User: How does a small helical binder grip a surface that mixes arginines and other charged groups with tyrosines and nonpolar side chains? Burying a charge costs water contacts, so the binder has to offer something in return. My target is a bacterial HTH merR-type domain-containing protein, and my binder has 66 residues.

Target sequence: MSTEPLSIGSLAKATGTKVETIRYYESIGLLAAPARTKNNYRAYTPQHLARLSFIRRARALGFSIDQVQELLELADQKDISCKAVDAIAREHLAEIDRKLRDLNTLRFELSNVIVQCGHGTISECRIIETLAPDSATFR

Starting binder: MSERERRLAALKGRLERLLAFIQKNLPGDKELIGIAQALLQDLDEDPDEFTPEEFEEEIENVAADV

Structure prediction before any mutation:
Amino acid sequence: MSTEPLSIGSLAKATGTKVETIRYYESIGLLAAPARTKNNYRAYTPQHLARLSFIRRARALGFSIDQVQELLELADQKDISCKAVDAIAREHLAEIDRKLRDLNTLRFELSNVIVQCGHGTISECRIIETLAPDSATFR
Amino acid sequence: MSERERRLAALKGRLERLLAFIQKNLPGDKELIGIAQALLQDLDEDPDEFTPEEFEEEIENVAADV
């Protein structure tokens, strides 16, 4: 298990990552270049699995590739303070908060349109009227 | 030239055209461009690691993300 090397296909399956994405992460240095077998196949270690799992979790939280690279560089330094990591996380959280506000606005607008269309006749559907450009309504 | 080598050469040409299309039409998608470039590099440097079918699947995954 932990002593057994993984092929790129096994690593992909274990992390739910497409093989071509693993190649890309290797090419940009996000994932360390693996050892090669005598047949020139990639041989990944448990350390590679752990690092790719970290990358995948961070990406699932919405961190960009550049932010993930920065987080990993900071994590690789022995004496780094948590302040730098905290700053990256806070910047990302602010971006998320902006997106949540936009989505809440959209949700509220759509909810109001749906309530107005709650009468059940298709000929009086207010959703279509609200979404359509209408100069009479505009005035 | 073996059948395998002909298939890989055809796949390389297809990927090169796909990469050119992505670079022209989606220049801001650095991740997709990078994935296509890394795949092209492996086709050139490590063609024996995967079957032509596996390379084709990876190219189709890139195309699906366009």

Reply: The starting design lays its second helix across target E20, R23 and Y24, brings the following loop up to target R36 and R42, and sets its third helix beside target K18, V19 and E20. Every structure and binding outcome here is computed, with nothing measured experimentally. Each edit changes the binder and is compared with the baseline, the best design so far.

User: Loop residue E49 forms salt bridges with target R36 and R42, touches Y41 and hydrogen-bonds to the R42 backbone. Quick check on E49Q: predicted gain, loss or wash?

Reply: A large loss, with no reliable placement of the binder. Glutamine keeps the shape but drops the charge, which this starting design may need beside the arginines.

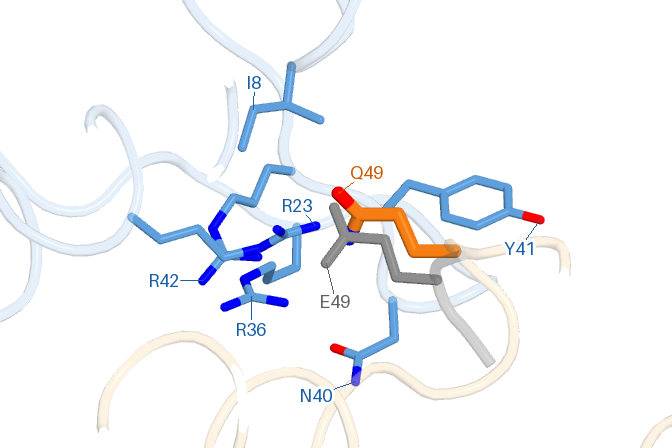
E49Q near target R36, Y41 and R42, with the old side chain gray, the new one orange and target residues blue. Here and below, any dashes link polar atoms that lie close in one sampled model; the text goes by what most predictions agree on, which may be fewer bonds.

User: D42 in helix 2 pairs with target R23 and R42, and loop D46 with target R36. Loop F50 touches target I8, V19 and R23, while E58 in helix 3 meets target V19, E20 and R23. Does D42Y/D46E/F50D/E58Y lose predicted affinity?

Reply: Yes, heavily, and the pose is uncertain. Removing acids near target R23 and putting a charge against nonpolar residues could both hurt, but the edits cannot be separated.

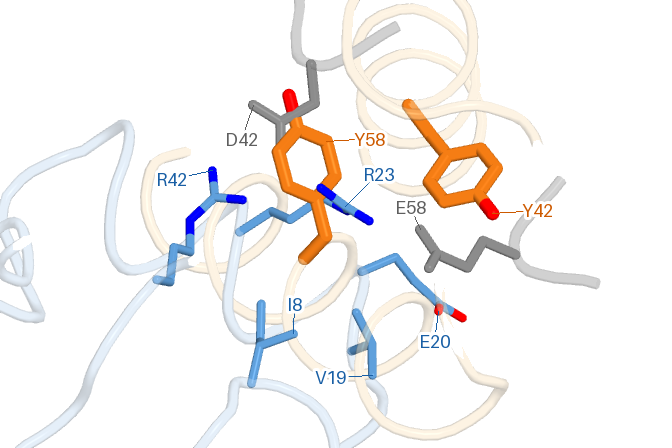
D42Y and E58Y, overlaid on the earlier pose, near target V19, E20, R23 and R42.

User: K30 in helix 2 grazes target Y24, and loop D48 grazes target Y41. How does K30W/D48E/E49Q/F50M alter the modelled interaction?

Reply: It is greatly diminished, with no dependable pose. E49Q was already damaging alone, so this says little about the other edits.

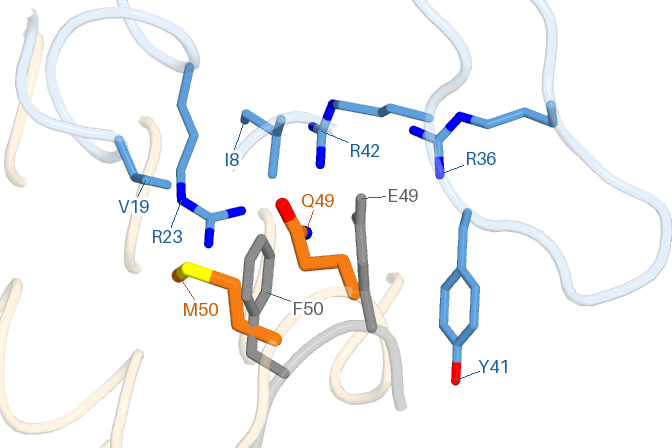
E49Q and F50M, overlaid on the earlier pose, near target I8, V19, R36 and R42.

User: In helix 2, E31 pairs with target R59 and rests against Y24, G34 skims that tyrosine, and I35 touches target E20 and Y24. Is E31M/G34A/I35W/D42E a predicted gain, loss or wash?

Reply: A large loss, leaving the binding mode unresolved. The pairing with target R59 becomes impossible, and added bulk may crowd target Y24.

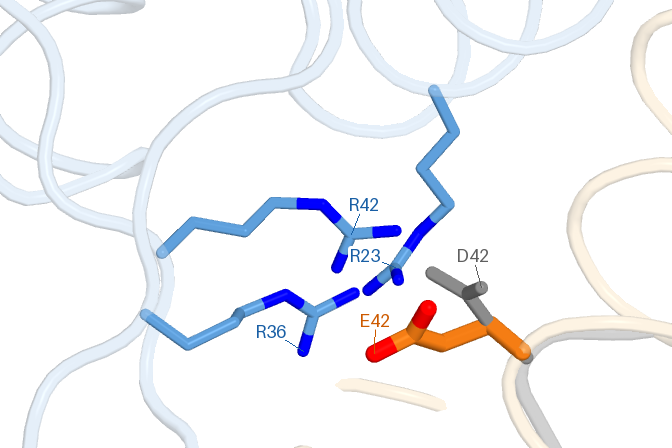
D42E, overlaid on the earlier pose, near target R23, R36 and R42.

User: Does E31N/F50H, which changes the partner of target R59 and the ring against target I8 and V19, lose predicted affinity?

Reply: Yes, plainly, and no clear pose emerges. Asparagine is shorter and uncharged, while histidine is more polar than phenylalanine. Either could be responsible.

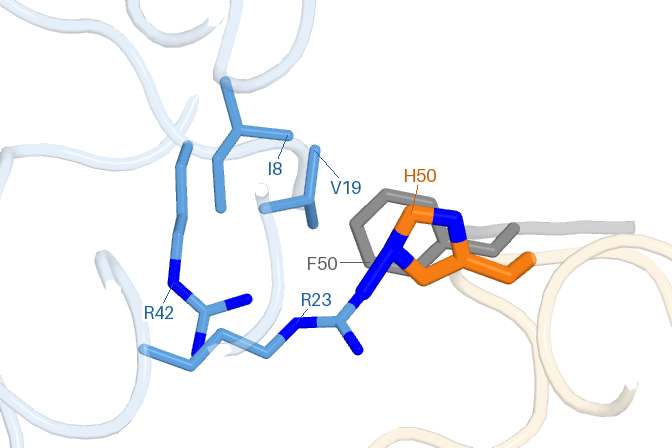
F50H near target I8, V19, R23 and R42.

User: How does D42K alone, at the aspartate between target R23 and R42, alter the modelled interaction?

Reply: It is sharply diminished, with no trustworthy placement. The likely cause is repulsion between lysine and the arginines.

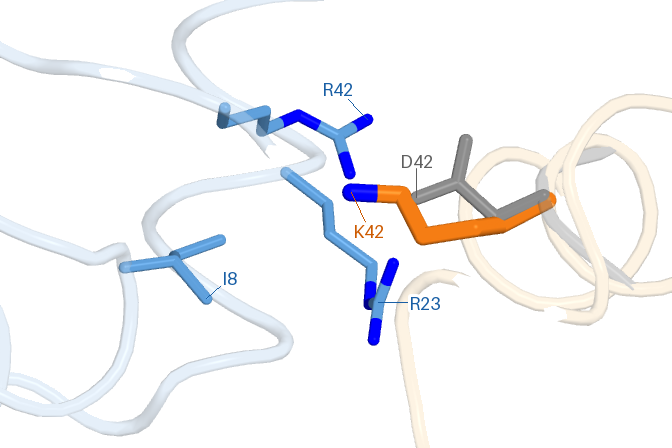
D42K, overlaid on the earlier pose, near target I8, R23 and R42.

User: L39 in helix 2 touches target R23, and N61 in helix 3 lies against target K18 and hydrogen-bonds to E20. Adding two loop edits gives L39G/D48E/F50L/N61G. Predicted gain, loss or wash?

Reply: A clear loss, without a settled pose. Glycines remove contact surface and tend to loosen helices, though the loop edits may contribute too.

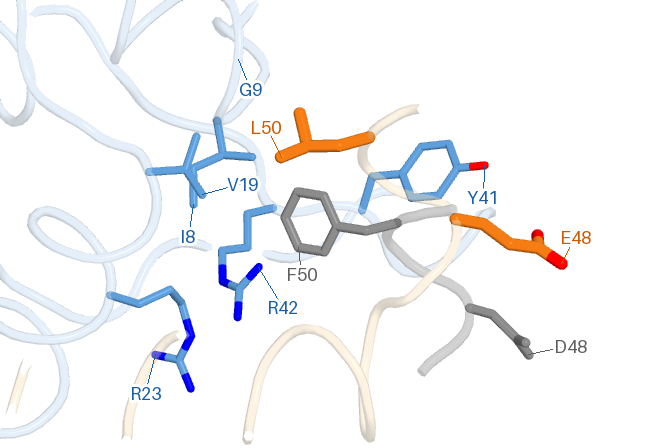
F50L and D48E near target I8, V19, Y41 and R42.

User: G34 makes only glancing contact with target Y24. Does G34A lose predicted affinity?

Reply: Yes, by a lot, and the pose becomes unreliable. So light a contact does not explain that. Perhaps the helix passes too close to the tyrosine to fit a methyl group.

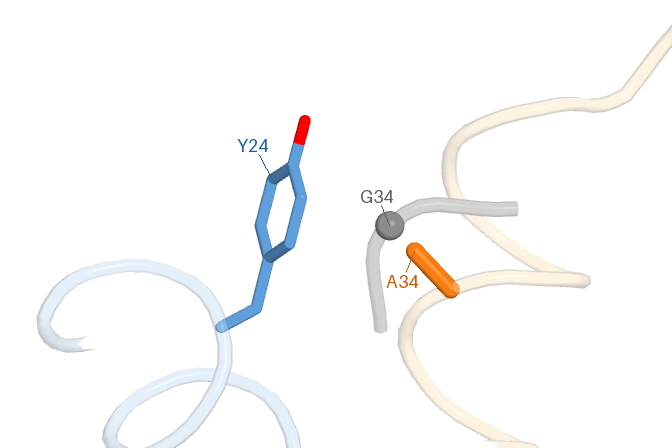
G34A beside target Y24.

User: D42 bridges target R23 and R42, whereas E60 in helix 3 has no consistent target contact. How does D42W/E60D alter the modelled interaction?

Reply: It is greatly enhanced, and this becomes the baseline. W42 lies against target V19 and R23, while D60 makes no lasting contact. Binder L39 shifts from target R23 to E20, D46 gains a salt bridge to target R42, and E49 loses its bridge to target R36. Burying the ring could help, but neither edit can take the credit alone.

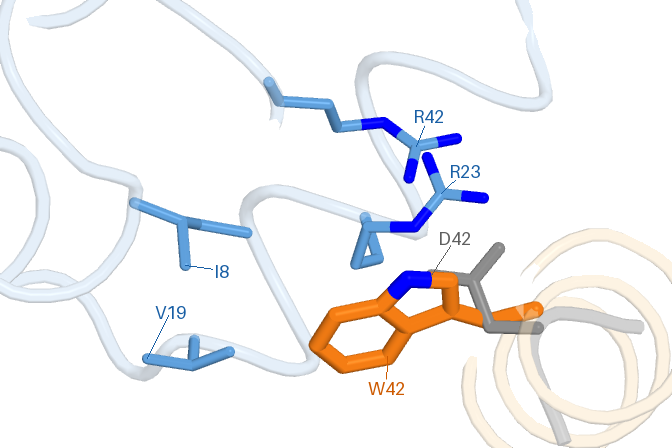
D42W near target I8, V19, R23 and R42.

User: E49 now touches target Y41 and holds R42 by both side chain and backbone. Is E49D a predicted gain, loss or wash?

Reply: A clear loss. D49 forms salt bridges with target R36 and R42, but gives up the Y41 contact and the backbone hydrogen bond, and binder W42 leaves target V19. Charge alone seems insufficient, and the shorter reach may matter.

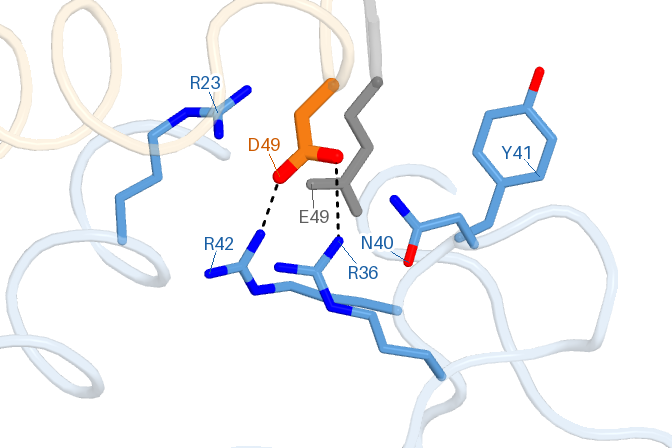
E49D near target R36, Y41 and R42.

User: E58 touches target V19 and sits close to the like charge of target E20. Does E58Q lose predicted affinity?

Reply: No, it plainly gains, and joins the baseline. Q58 rests against target E20. An amide of similar size probably relieves the repulsion between the acids.

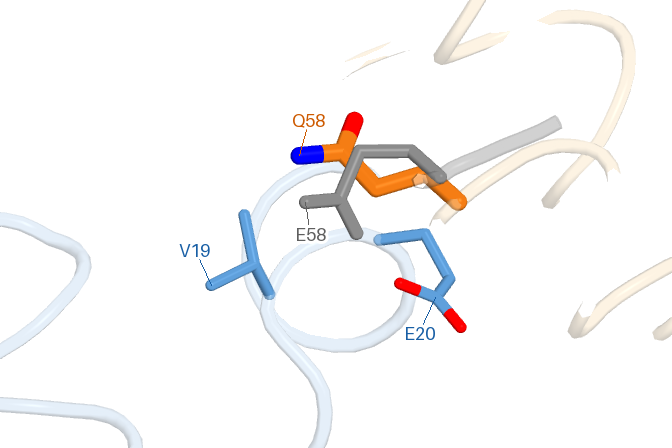
E58Q near target V19 and E20.

User: In this baseline, W42 touches target I8, V19 and R23. How does reverting it with W42D alter the modelled interaction?

Reply: It is essentially unaltered, so the baseline keeps W42. D42 pairs with target R23, binder F50 picks up target V19, and binder E31 hydrogen-bonds to target Y25. Either ring contact or a salt bridge apparently serves here. Tryptophan is dispensable with D60 and Q58 present, which raises the possibility that E60D contributed to the earlier gain.

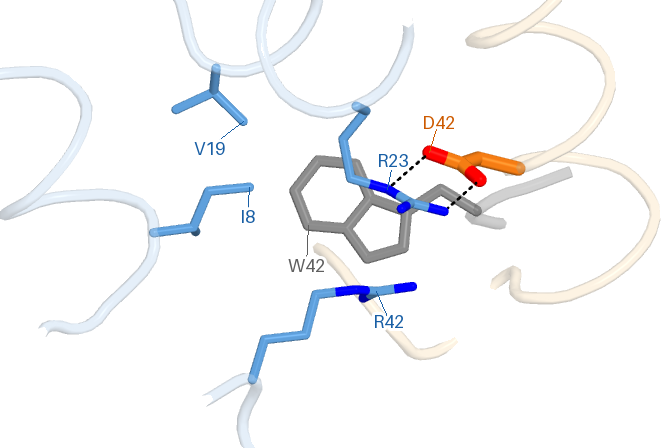
W42D near target I8, V19, R23 and R42.

User: E31 pairs with target R59, while D46 pairs with target R36 and R42 and hydrogen-bonds to N40. Is E31A/D46V a predicted gain, loss or wash?

Reply: A large loss, with no convincing pose. Nonpolar replacements probably leave arginines without partners at both ends of the site.

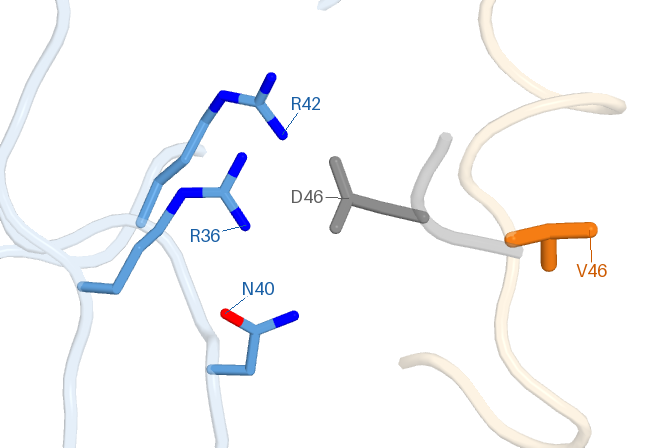
D46V, overlaid on the earlier pose, near target R36, N40 and R42.

User: E31 and I35 both rest against target Y24, with I35 also reaching target E20. Does E31S/I35L lose predicted affinity?

Reply: Yes, severely, and the placement is uncertain. Serine cannot make the salt bridge to target R59, and leucine's different branching may fit the tyrosine less well.

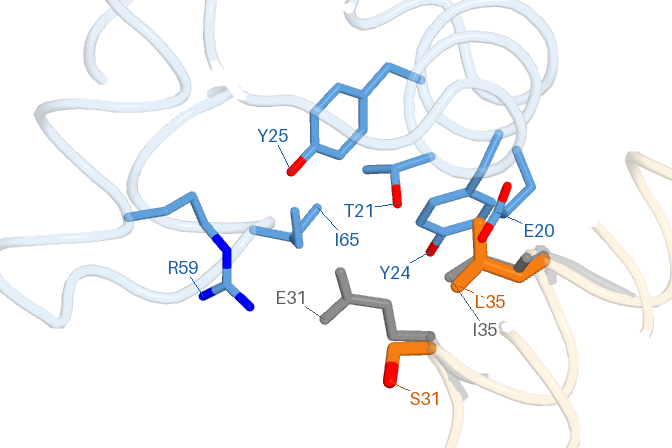
E31S and I35L, overlaid on the earlier pose, near target E20, Y24 and R59.

User: Binder L18 in helix 1 and V66 at the chain's end have no regular target contacts. W42 covers target I8, V19 and R23, and E49 holds target Y41 and R42. How does L18I/W42D/E49Q/V66A alter the modelled interaction?

Reply: It is clearly enhanced, and all four edits enter the baseline. D42 pairs with target R23, and Q49 hydrogen-bonds to target R42. Binder E31, I35 and F50 add contacts with target Y25, T21 and V19 respectively, while I18 and A66 still make none. E49Q was very costly in the starting design, so its effect evidently depends on the surrounding sequence. The contacts do not reveal which edit drives the gain.

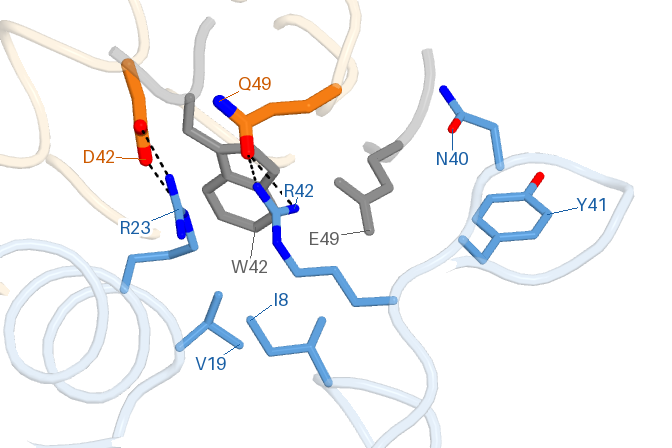
E49Q and W42D near target V19, R23, Y41 and R42.

User: N61 still touches target K18 and hydrogen-bonds to E20. Is N61L a predicted gain, loss or wash?

Reply: A large loss, with no credible pose. Leucine is similar in size but cannot hydrogen-bond through its side chain, which probably matters beside these charged residues.

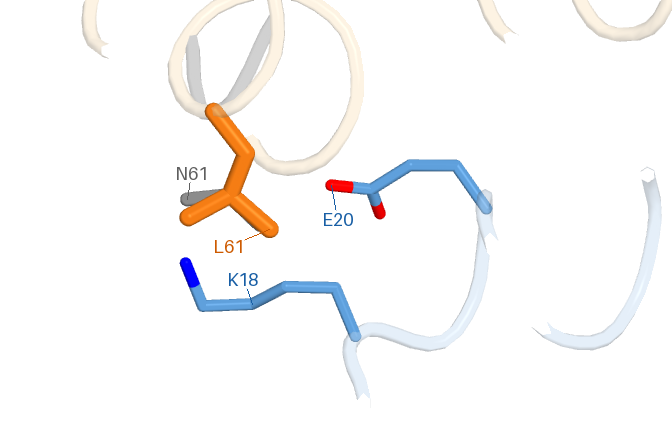
N61L, overlaid on the earlier pose, near target K18 and E20.

User: E31 now engages target Y24, Y25 and R59, and Q49 hydrogen-bonds to target R42. Does E31Q/Q49H lose predicted affinity?

Reply: Yes, plainly. Q31 stays against target Y24, but loses the Y25 bond and trades the R59 salt bridge for a hydrogen bond. H49 keeps a bond to target R42 and adds contacts with Y41 and the N40 backbone. The lost charge may outweigh those additions, though neither edit is isolated.

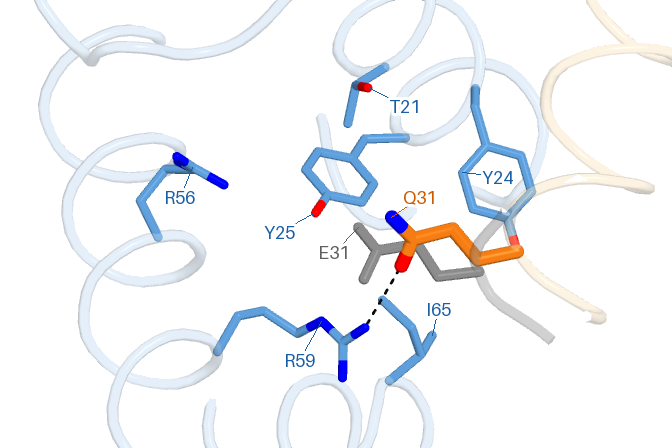
E31Q near target Y24, Y25 and R59.

User: I35 touches target E20, T21 and Y24, and A38 in helix 2 also meets that tyrosine. In the loop, Q49 bonds to target R42 and F50 covers target I8 and V19. How does I35L/A38G/Q49T/F50M alter the modelled interaction?

Reply: It is greatly diminished, and the pose is unresolved. Reshaping both nonpolar patches while shortening the partner of target R42 may spoil the fit.

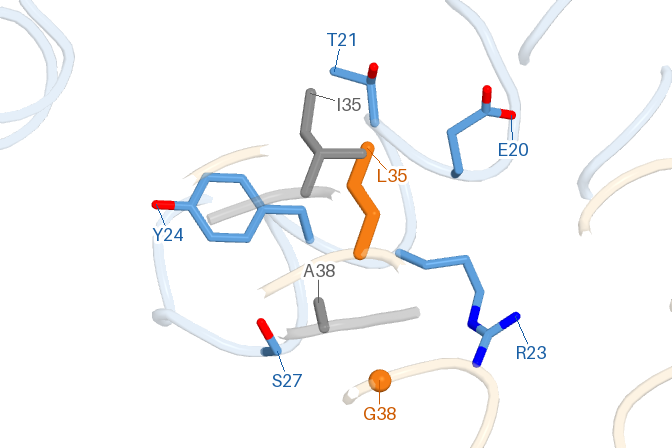
I35L and A38G near target E20, T21, R23 and Y24.

User: E31 pairs with target R59, A38 meets target Y24, D42 pairs with target R23, and Q58 lies against target E20. Is E31Q/A38K/D42E/Q58E a predicted gain, loss or wash?

Reply: A large loss, with no firm placement. It undoes the favorable E58Q, neutralizes position 31 and puts a long cation where a methyl group sat. Any of these could contribute, as could the longer acid at 42.

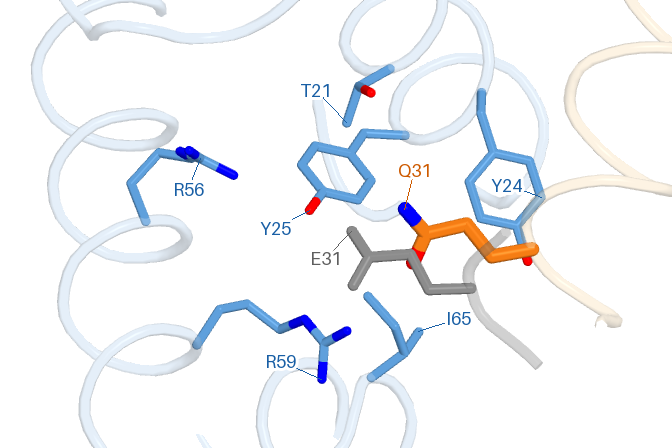
E31Q near target Y24, Y25 and R59.

User: Which design comes out best overall, and what does this target want?

Reply: The best carries L18I/E49Q/E58Q/E60D/V66A relative to the start, with D42 restored. Its predicted binding is far better, and its interface is modelled with confidence.

Final binder: MSERERRLAALKGRLERILAFIQKNLPGDKELIGIAQALLQDLDEDPDQFTPEEFEEQIDNVAADA

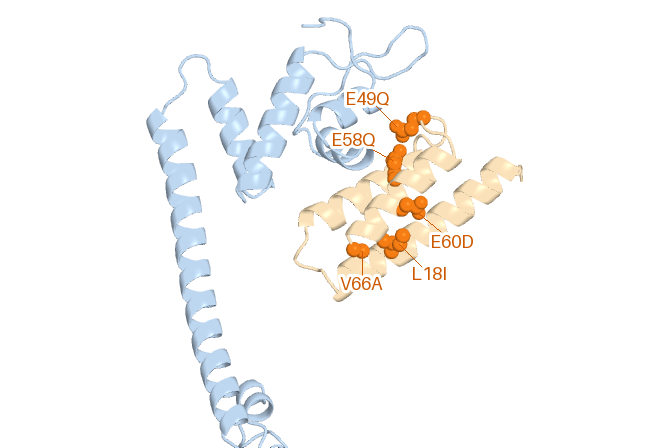
The whole final complex, with the target pale blue, the binder pale orange and side chains that differ from the start as orange spheres.

The predictions favor a second helix with E31 pairing with target R59 and Y25, glycine at 34, and I35 and A38 against target Y24. Position 42 accepts either aspartate to pair with target R23 or tryptophan to lie against it. In the loop, they favor keeping D46, F50 over target I8 and V19, and glutamate or glutamine at 49 to reach target R42, depending on the rest of the sequence. Beside target E20, they favor the neutral amides Q58 and N61.

The support for E31, I35, A38, D46 and F50 is less direct, because they change only alongside other residues. The clearest things to avoid, by these predictions, are lysine at 42 among the arginines, even a methyl group at 34, the shorter acid at 49, and either an acid at 58 or leucine at 61 next to target E20.